A lone tryptophan sits in a loop at this binding site, alongside valines and a spread of acidic side chains. The target is a polymer-forming cytoskeletal protein from Gammaproteobacteria, and the binder is a nanobody. All structures and binding effects here are computed, so experiments could tell a different story.

Target: MLRITTLSSSLLLILACGTAAADLGDISKVNRSITVPSAEVAGDVDTVNGSITIEDNAQVRSAETVNGSIRTGDKARLESADTVNGSVRIGADSVVMRDAETVNGSVTLDDRADVQGAVETVNGSITLEAQAHVGAGIATVNGDIDLGADSRVEGGILVDKPGMSWFGANNRKPKIVIGPRATVSGDLVFKREVELFVHESAKLNGKVIGATAKSFAGDRP

Starting nanobody: QVQLQESGGGLVQPGGSLRLSCAASGRTRRYLGMSWFRQAPGKEREFVAVAFRGTDVTFYADSVQGRFTVSRDDAKNTVYLQMNSLKPEDTAVYYCAIGRVARGLRSGEYWGQGTQVTVSS

Co-folded model of the target and the binder:
């Protein structure tokens, strides 16, 4: 009965969710922006000199550009979002099954967005809005980090050392804010000087290495 | 699957030059970045340089800026590393990688087997 029950349940779920969605396949451009329309399904989506927009309820495998931003609407599903010179914004209730990252730009997770892998920048901020989730860690070199209310990071936080030619000329002291009721399960490792602010209601389950936290109450430090 | 093959390593005197090549084969279309890393004995692997398909965007580690030039032949799926003004501290195994992010040891989805560069009097 175990195999029959499992197979029947899986088959029923597939058939119940079998809405006729177009599968656009892989989409590859060079000097054009790409939009995956609402509720559409695509494979790998890449360009070089253009932005990528994944509309509400759309689903892709990877989204990648070099000179452009990647933005999703709400309830989108992706495996990954990567750019080099541009920002990544993951819309509310969207799921990224692996990583969201950029080099020169910011990564923002809107309310309840779920990045199951890592969130990484080099020269740009990382912002988690309310109840956003990161399943692995968060890392940057020169970006501020802002964990909004009730956000969760299962891995740790790393602020790594700059390499001058690789990470640019701006070596500002990053500001790291762990907001109300936010949780970080792994270690916070700061390999350069930062300002670290931790809300009195936040929960840090790992060690804090390389910085001394300043406590705050209210919405902002 | 992607296969990467480095070549061009060898022994060179300080101040000399070498040119490394790395050819990628297989399903390479979706990987925009090709990069070089190196690992000296007893040290962690470190980023050296990266080039991206379809653009002249490049990045270099501080230690090689101005001496090394990365370039790419998109038609041949090949990345090159021109290494000039070599120093003994450039001695390492040089690895090619292909992937989406050129950052530290966590970059690259596929790696070559490496080619030895030795800079010695």
């Amino acid at each position: 009965m175990l195999r029959i029950t499992t197979l029947s349940s899986s088959l029923l779920l597939i058939l119940a969710c079998g809405t006729a969605a177009a599968d656009l396949g892989d989409i590859s451009k060079v000097n054009r922006s790409i939009t995956v329309p609402s509720a559409e399904v695509a494979g790998d989506v890449d360009t070089v000199n253009g932005s990528i927009t994944i509309e509400d309820n759309a689903q892709v495998r990877s989204a990648e550009t070099v000179n452009g931003s990647i933005r999703t609407g709400d309830k989108a599903r992706l495996e990954s979002a990567d750019t080099v010179n541009g920002s990544v914004r993951i819309g509310a209730d969207s799921v990224v099954m692996r990583d969201a990252e950029t080099v020169n730009g910011s990564v923002t997770l809107d309310d309840r967005a779920d990045v199951q892998g890592a969130v990484e920048t080099v020269n740009g901020s990382i912002t988690l809005e309310a109840q956003a989730h990161v399943g692995a860690g968060i890392a940057t070199v020169n970006g501020d980090i802002d964990l909004g209310a009730d956000s969760r990071v299962e891995g740790g936080i790393l602020v790594d050392k700059p390499g001058m030619s690789w990470f640019g000329a701006n070596n500002r002291k990053p500001k790291i804010v762990i907001g109300p009721r936010a949780t970080v399960s792994g270690d916070l490792v700061f390999k350069r000087e930062v300002e670290l602010f931790v809300h009195e209601s936040a929960k840090l389950n790992g060690k804090v290495i390389g910085a001394t936290a300043k406590s705050f109450a209210g919405d902002r430090p | 699957q992607v296969q990467l093959q480095e070549s061009g390593g060898g022994l060179v005197q300080p101040g000399g030059s070498l040119r490394l090549s790395c050819a990628a084969s297989g399903r390479t279309r979706r990987y925009l970045g090709m990069s070089w890393f190196r690992q000296a004995p007893g040290k962690e692997r470190e980023f050296v340089a990266v080039a991206f398909r379809g653009t002249d965007v490049t990045f270099y580690a501080d230690s090689v800026q101005g001496r090394f030039t990365v370039s790419r032949d998109d038609a041949k799926n090949t990345v090159y590393l021109q290494m000039n003004s070599l120093k003994p501290e450039d001695t390492a195994v040089y690895y090619c990688a292909i992937g989406r992010v050129a950052r530290g040891l966590r970059s690259g989805e596929y790696w070559g087997q490496g080619t030895q560069v030795t800079v010695s009097s």

Numbering runs sequentially along each chain, without an antibody scheme. Residues belong to the nanobody unless labelled as the target's. Each mutant is built on and compared with the best design so far, called the working design.

## T55I + R103Q

What does T55I + R103Q do to the starting design?

Result: Predicted affinity falls sharply. Originally, T55 in CDR2 rests against target V48 and V66, while R103 in CDR3 forms a salt bridge with target E120. Glutamine removes that charge pairing, but the mutant cannot be placed reliably, so the cause is uncertain.

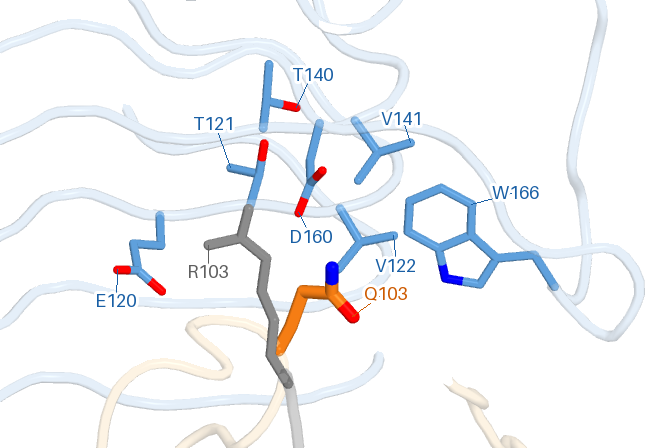
R103Q near target E120, T121 and V122, with the old side chain gray, the new one orange and target residues blue. Throughout, dashed lines are the polar contacts of just the one model drawn; some don't hold up in repeat predictions, and the text doesn't count them.

## L32R + V50D

How does L32R + V50D fare?

Result: It is predicted to weaken binding greatly. L32 in CDR1 lies against target E64, T65 and V66, and V50 in CDR2 grazes target W166. Partly burying new charges may be costly, though there is no trustworthy mutant pose to confirm this.

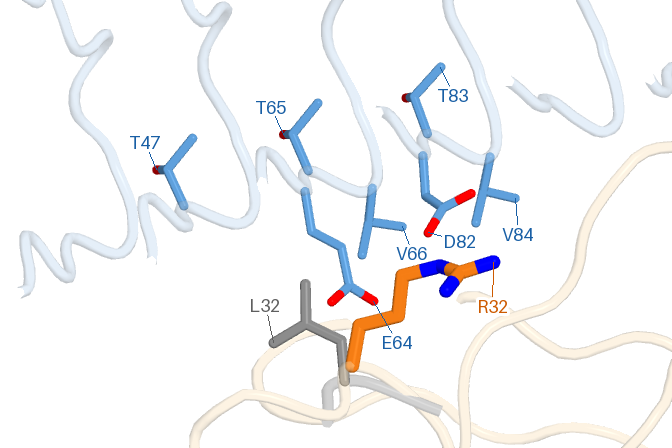
L32R, overlaid on the earlier design's pose, near target E64, T65 and V66.

## G104F

What happens when G104F adds a ring to CDR3?

Result: Predicted affinity is about the same. Glycine has no lasting contact, whereas phenylalanine meets target V103. Other contacts shift too, with L32 leaving target T65 and V66, so gains and losses may cancel. The starting sequence remains the working design.

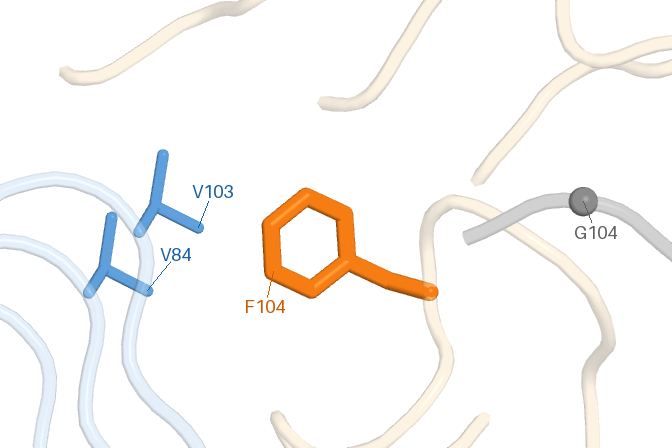
G104F near target V84 and V103, with the old binder overlaid on the new pose.

## T55S + D56G

What comes of trimming CDR2 with T55S + D56G?

Result: Predicted affinity rises, and both mutations enter the working design. S55 keeps threonine's contact with target V66 but loses target V48. Position 56 has no steady partner before or after. In CDR3, A102 and R103 gain backbone hydrogen bonds to target E101 and E120, respectively. Added flexibility or less negative charge may help the nanobody settle, but neither mutation can be credited alone.

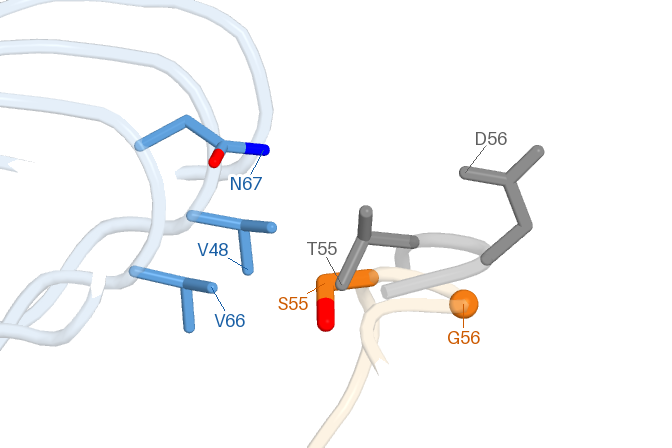
T55S + D56G near target V48, V66 and N67.

## R30K + F52L

How does the new working design respond to R30K + F52L?

Result: The pair is predicted to impair binding severely. In CDR1, K30 gains a salt bridge to target E79 but, like arginine, sits near the positive target R98. In CDR2, F52 touches target V66 and V84, while leucine reaches only the former. V57 also loses target V66, and F59 loses target V103. The loosened hydrophobic packing may outweigh the new bridge.

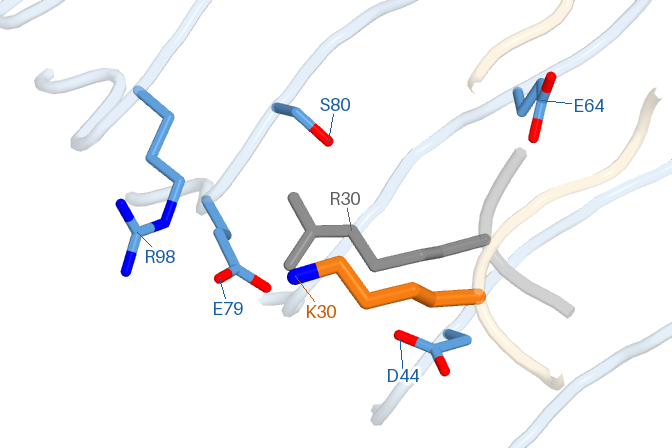
R30K near target D44, E79 and R98.

## F59L

What does F59L change in CDR2?

Result: Predicted affinity falls. Phenylalanine spans target V84, V103 and W166, whereas leucine leaves the valines and lies against target W166 and F167. The recently gained backbone bonds from A102 and R103 also vanish, suggesting that the ring helps seat this version of the nanobody.

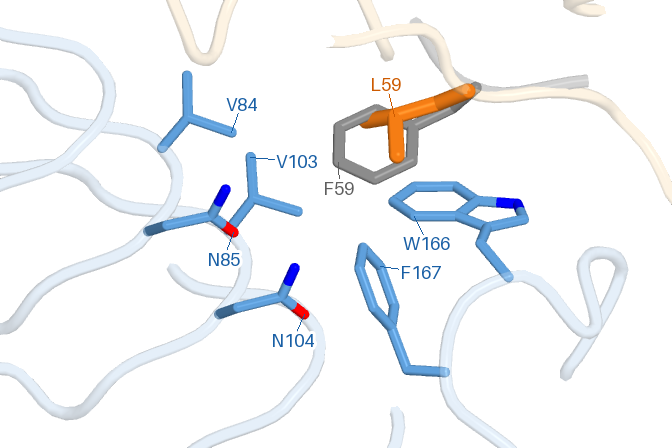
F59L among target V84, V103, W166 and F167.

## S107D

What is the effect of S107D in CDR3?

Result: It is predicted to strengthen binding and joins the working design. Neither serine nor aspartate holds a target contact, although R100 gains packing against target E101. Aspartate might help organize this arginine-rich loop, but the contacts do not establish a cause.

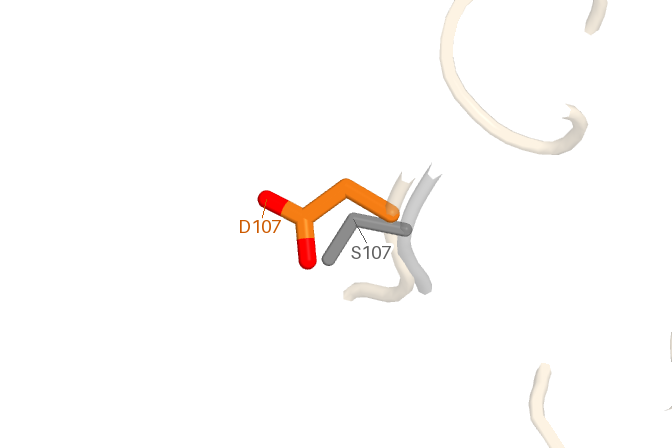
S107D, with no target residue close enough to draw.

## A102S

What happens when A102S adds a hydroxyl to CDR3?

Result: Predicted affinity falls steeply. Alanine fits against target E120 and T121 and makes a backbone hydrogen bond to target E101. Serine still bonds to that glutamate but loses the packing. R100 also loses its salt bridges to target D82 and E101, and R103 its backbone bond to target E120. A polar group in this snug spot may displace the loop.

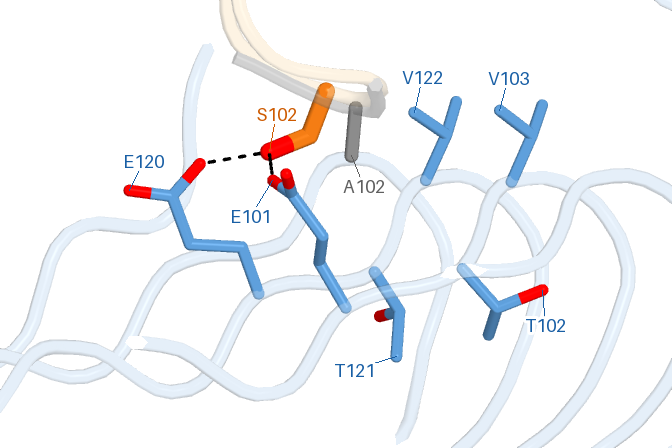
A102S beside target E101, E120 and T121.

## R103N + L105R

What follows when R103N + L105R moves a charge along CDR3?

Result: The move is predicted to weaken binding substantially. R103 makes backbone bonds to target E101 and E120, while asparagine only brushes the latter. L105 nestles among target V103, M164 and F167, and arginine trades that for a hydrogen bond to the backbone of target K161. This greasy patch probably suits leucine better, though either mutation could drive the loss.

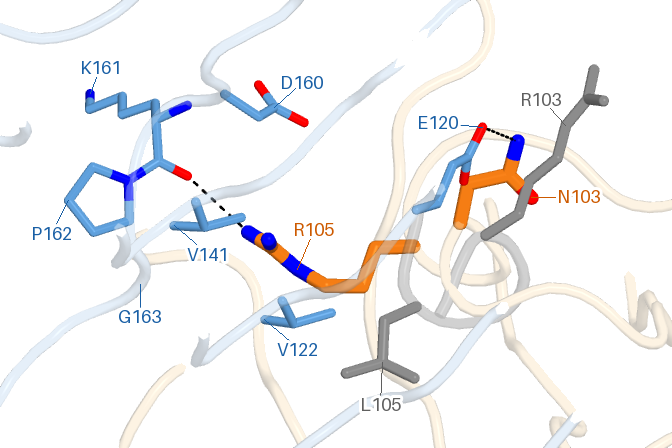
R103N + L105R near target E120, D160 and K161.

## L32V

Does shortening a CDR1 side chain with L32V matter?

Result: It is predicted to impair binding markedly. Leucine presses on target E64, but valine merely skims target V66. R100 loses its bridge to target D82, and R103 its backbone bond to target E101. Leucine's reach may therefore help position CDR3 as well.

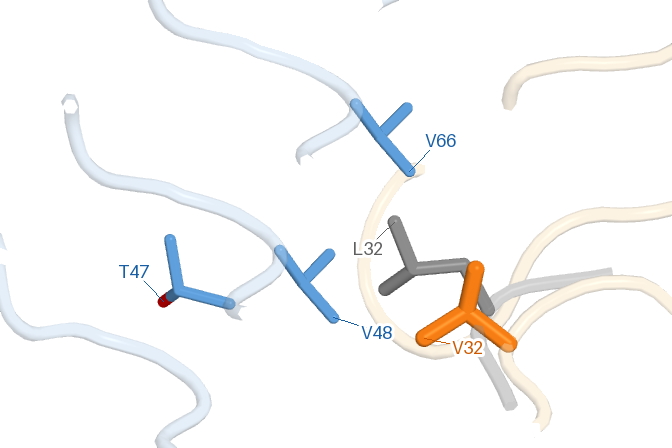
L32V near target T47, V48 and V66, with the old binder overlaid on the new pose.

## V101L + A102M

How does CDR3 handle the larger side chains of V101L + A102M?

Result: Predicted affinity falls a long way. V101 contacts target D82 and V84 and makes a backbone bond to target E101. Leucine shifts onto target E101, T102 and V103 without that bond. Methionine extends alanine's packing to target V122 but likewise loses its backbone bond to target E101. The extra bulk seems to push the loop out of alignment.

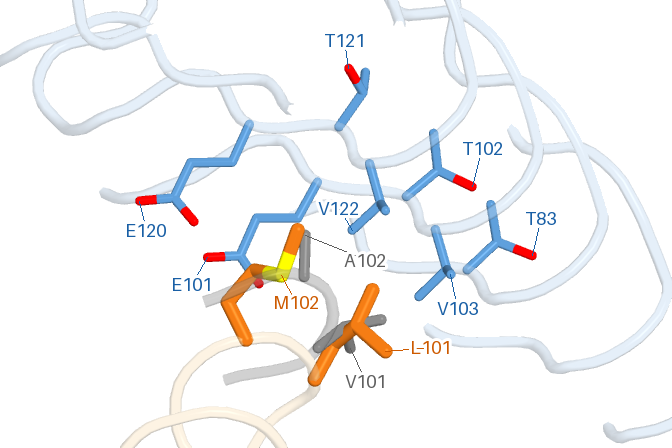
V101L + A102M near target E101, V103, E120 and V122.

## V57N + F59I

What does V57N + F59I do in CDR2?

Result: Predicted affinity holds roughly level, and the working design stays. N57 keeps valine's contact with target V66 and adds a hydrogen bond to target N67. I59 loses the ring's contacts with target W166 and F167 and only grazes target V84 and V103. The new bond, plus a salt bridge from R30 to target D46, may compensate.

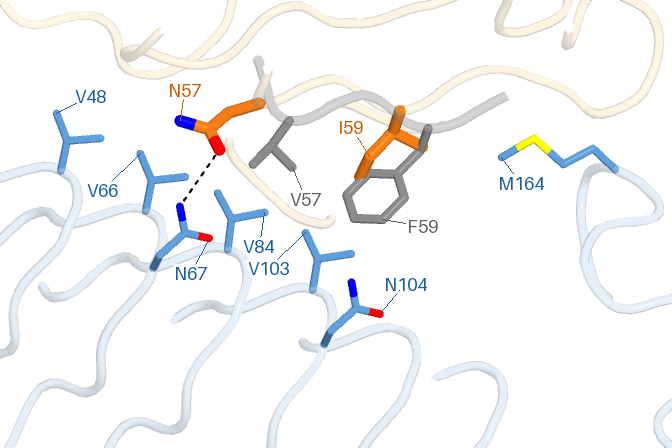
V57N + F59I near target V66, N67, V84 and V103.

## V101I + R103K

How do the conservative CDR3 swaps V101I + R103K fare?

Result: Together they are predicted to weaken binding greatly. Isoleucine retains valine's packing and adds target T83, but drops the backbone bond to target E101. Lysine keeps none of arginine's contacts with target E101 and E120. Preserving charge and hydrophobicity is apparently not enough to preserve the loop's fit.

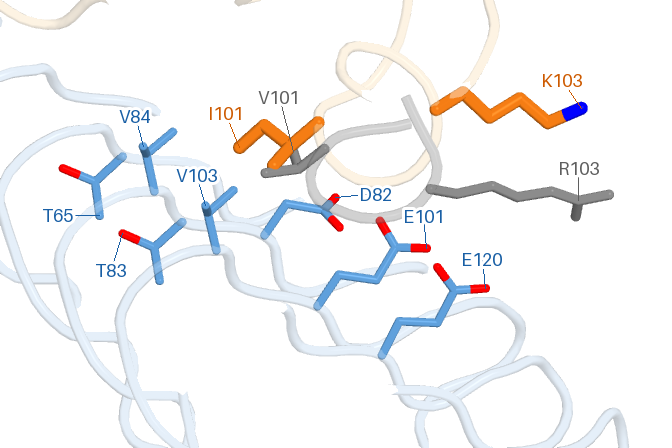
V101I + R103K near target D82, V84, E101 and E120.

## F59L + R103S

What happens when F59L returns as F59L + R103S?

Result: Predicted affinity is essentially unchanged, and the pair is not kept. L59 again leaves target V84 and V103 while touching target W166 and F167. S103 loses target E120 but keeps the backbone bond to target E101 and adds another hydrogen bond there. Serine may offset the earlier cost of F59L, although S107D is now present too.

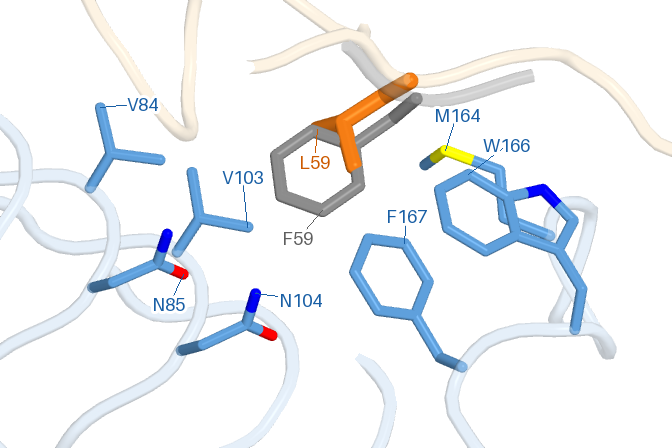
F59L near target V84, V103, W166 and F167.

## The best design

The best design carries T55S + D56G + S107D. Its predicted affinity is far above the starting design's, and its interface is modelled with moderate confidence.

Final nanobody: QVQLQESGGGLVQPGGSLRLSCAASGRTRRYLGMSWFRQAPGKEREFVAVAFRGSGVTFYADSVQGRFTVSRDDAKNTVYLQMNSLKPEDTAVYYCAIGRVARGLRDGEYWGQGTQVTVSS

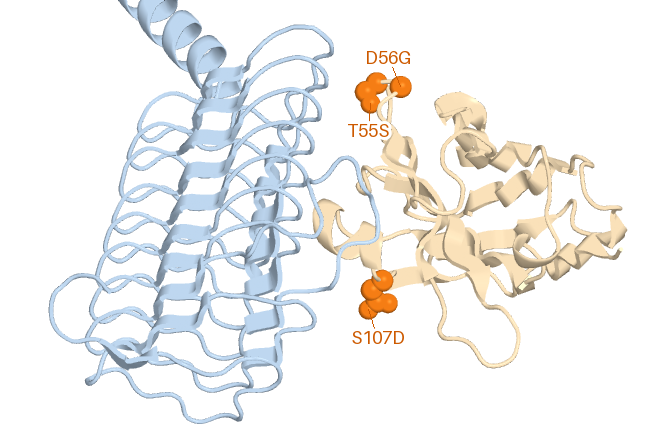
The final complex, with the target pale blue, the binder pale orange and the changes T55S + D56G + S107D as orange spheres.

## What this target wants

The predictions favor a CDR3 whose backbone, at positions 101 to 103, hydrogen bonds to target E101 and E120. Compact, nonpolar V101 and A102 suit this arrangement, flanked by salt bridges from R100 to target D82, D99 and E101 and from R106 to target E120. Arginine fits at 103, though serine is tolerated alongside F59L.

They also favor hydrophobic side chains with enough reach: L32 against target E64, F52 on target V84, L105 among target V103, M164 and F167, and F59 spanning the target's valines and aromatic loop. That last ring is replaceable in some combinations. The predicted gains come from the margins, with small residues at 55 and 56 and aspartate at 107.

The predictions argue against shortening L32, making A102 polar or enlarging 101 and 102 together. Less directly, paired mutations also warn against putting charges in place of the packing leucines.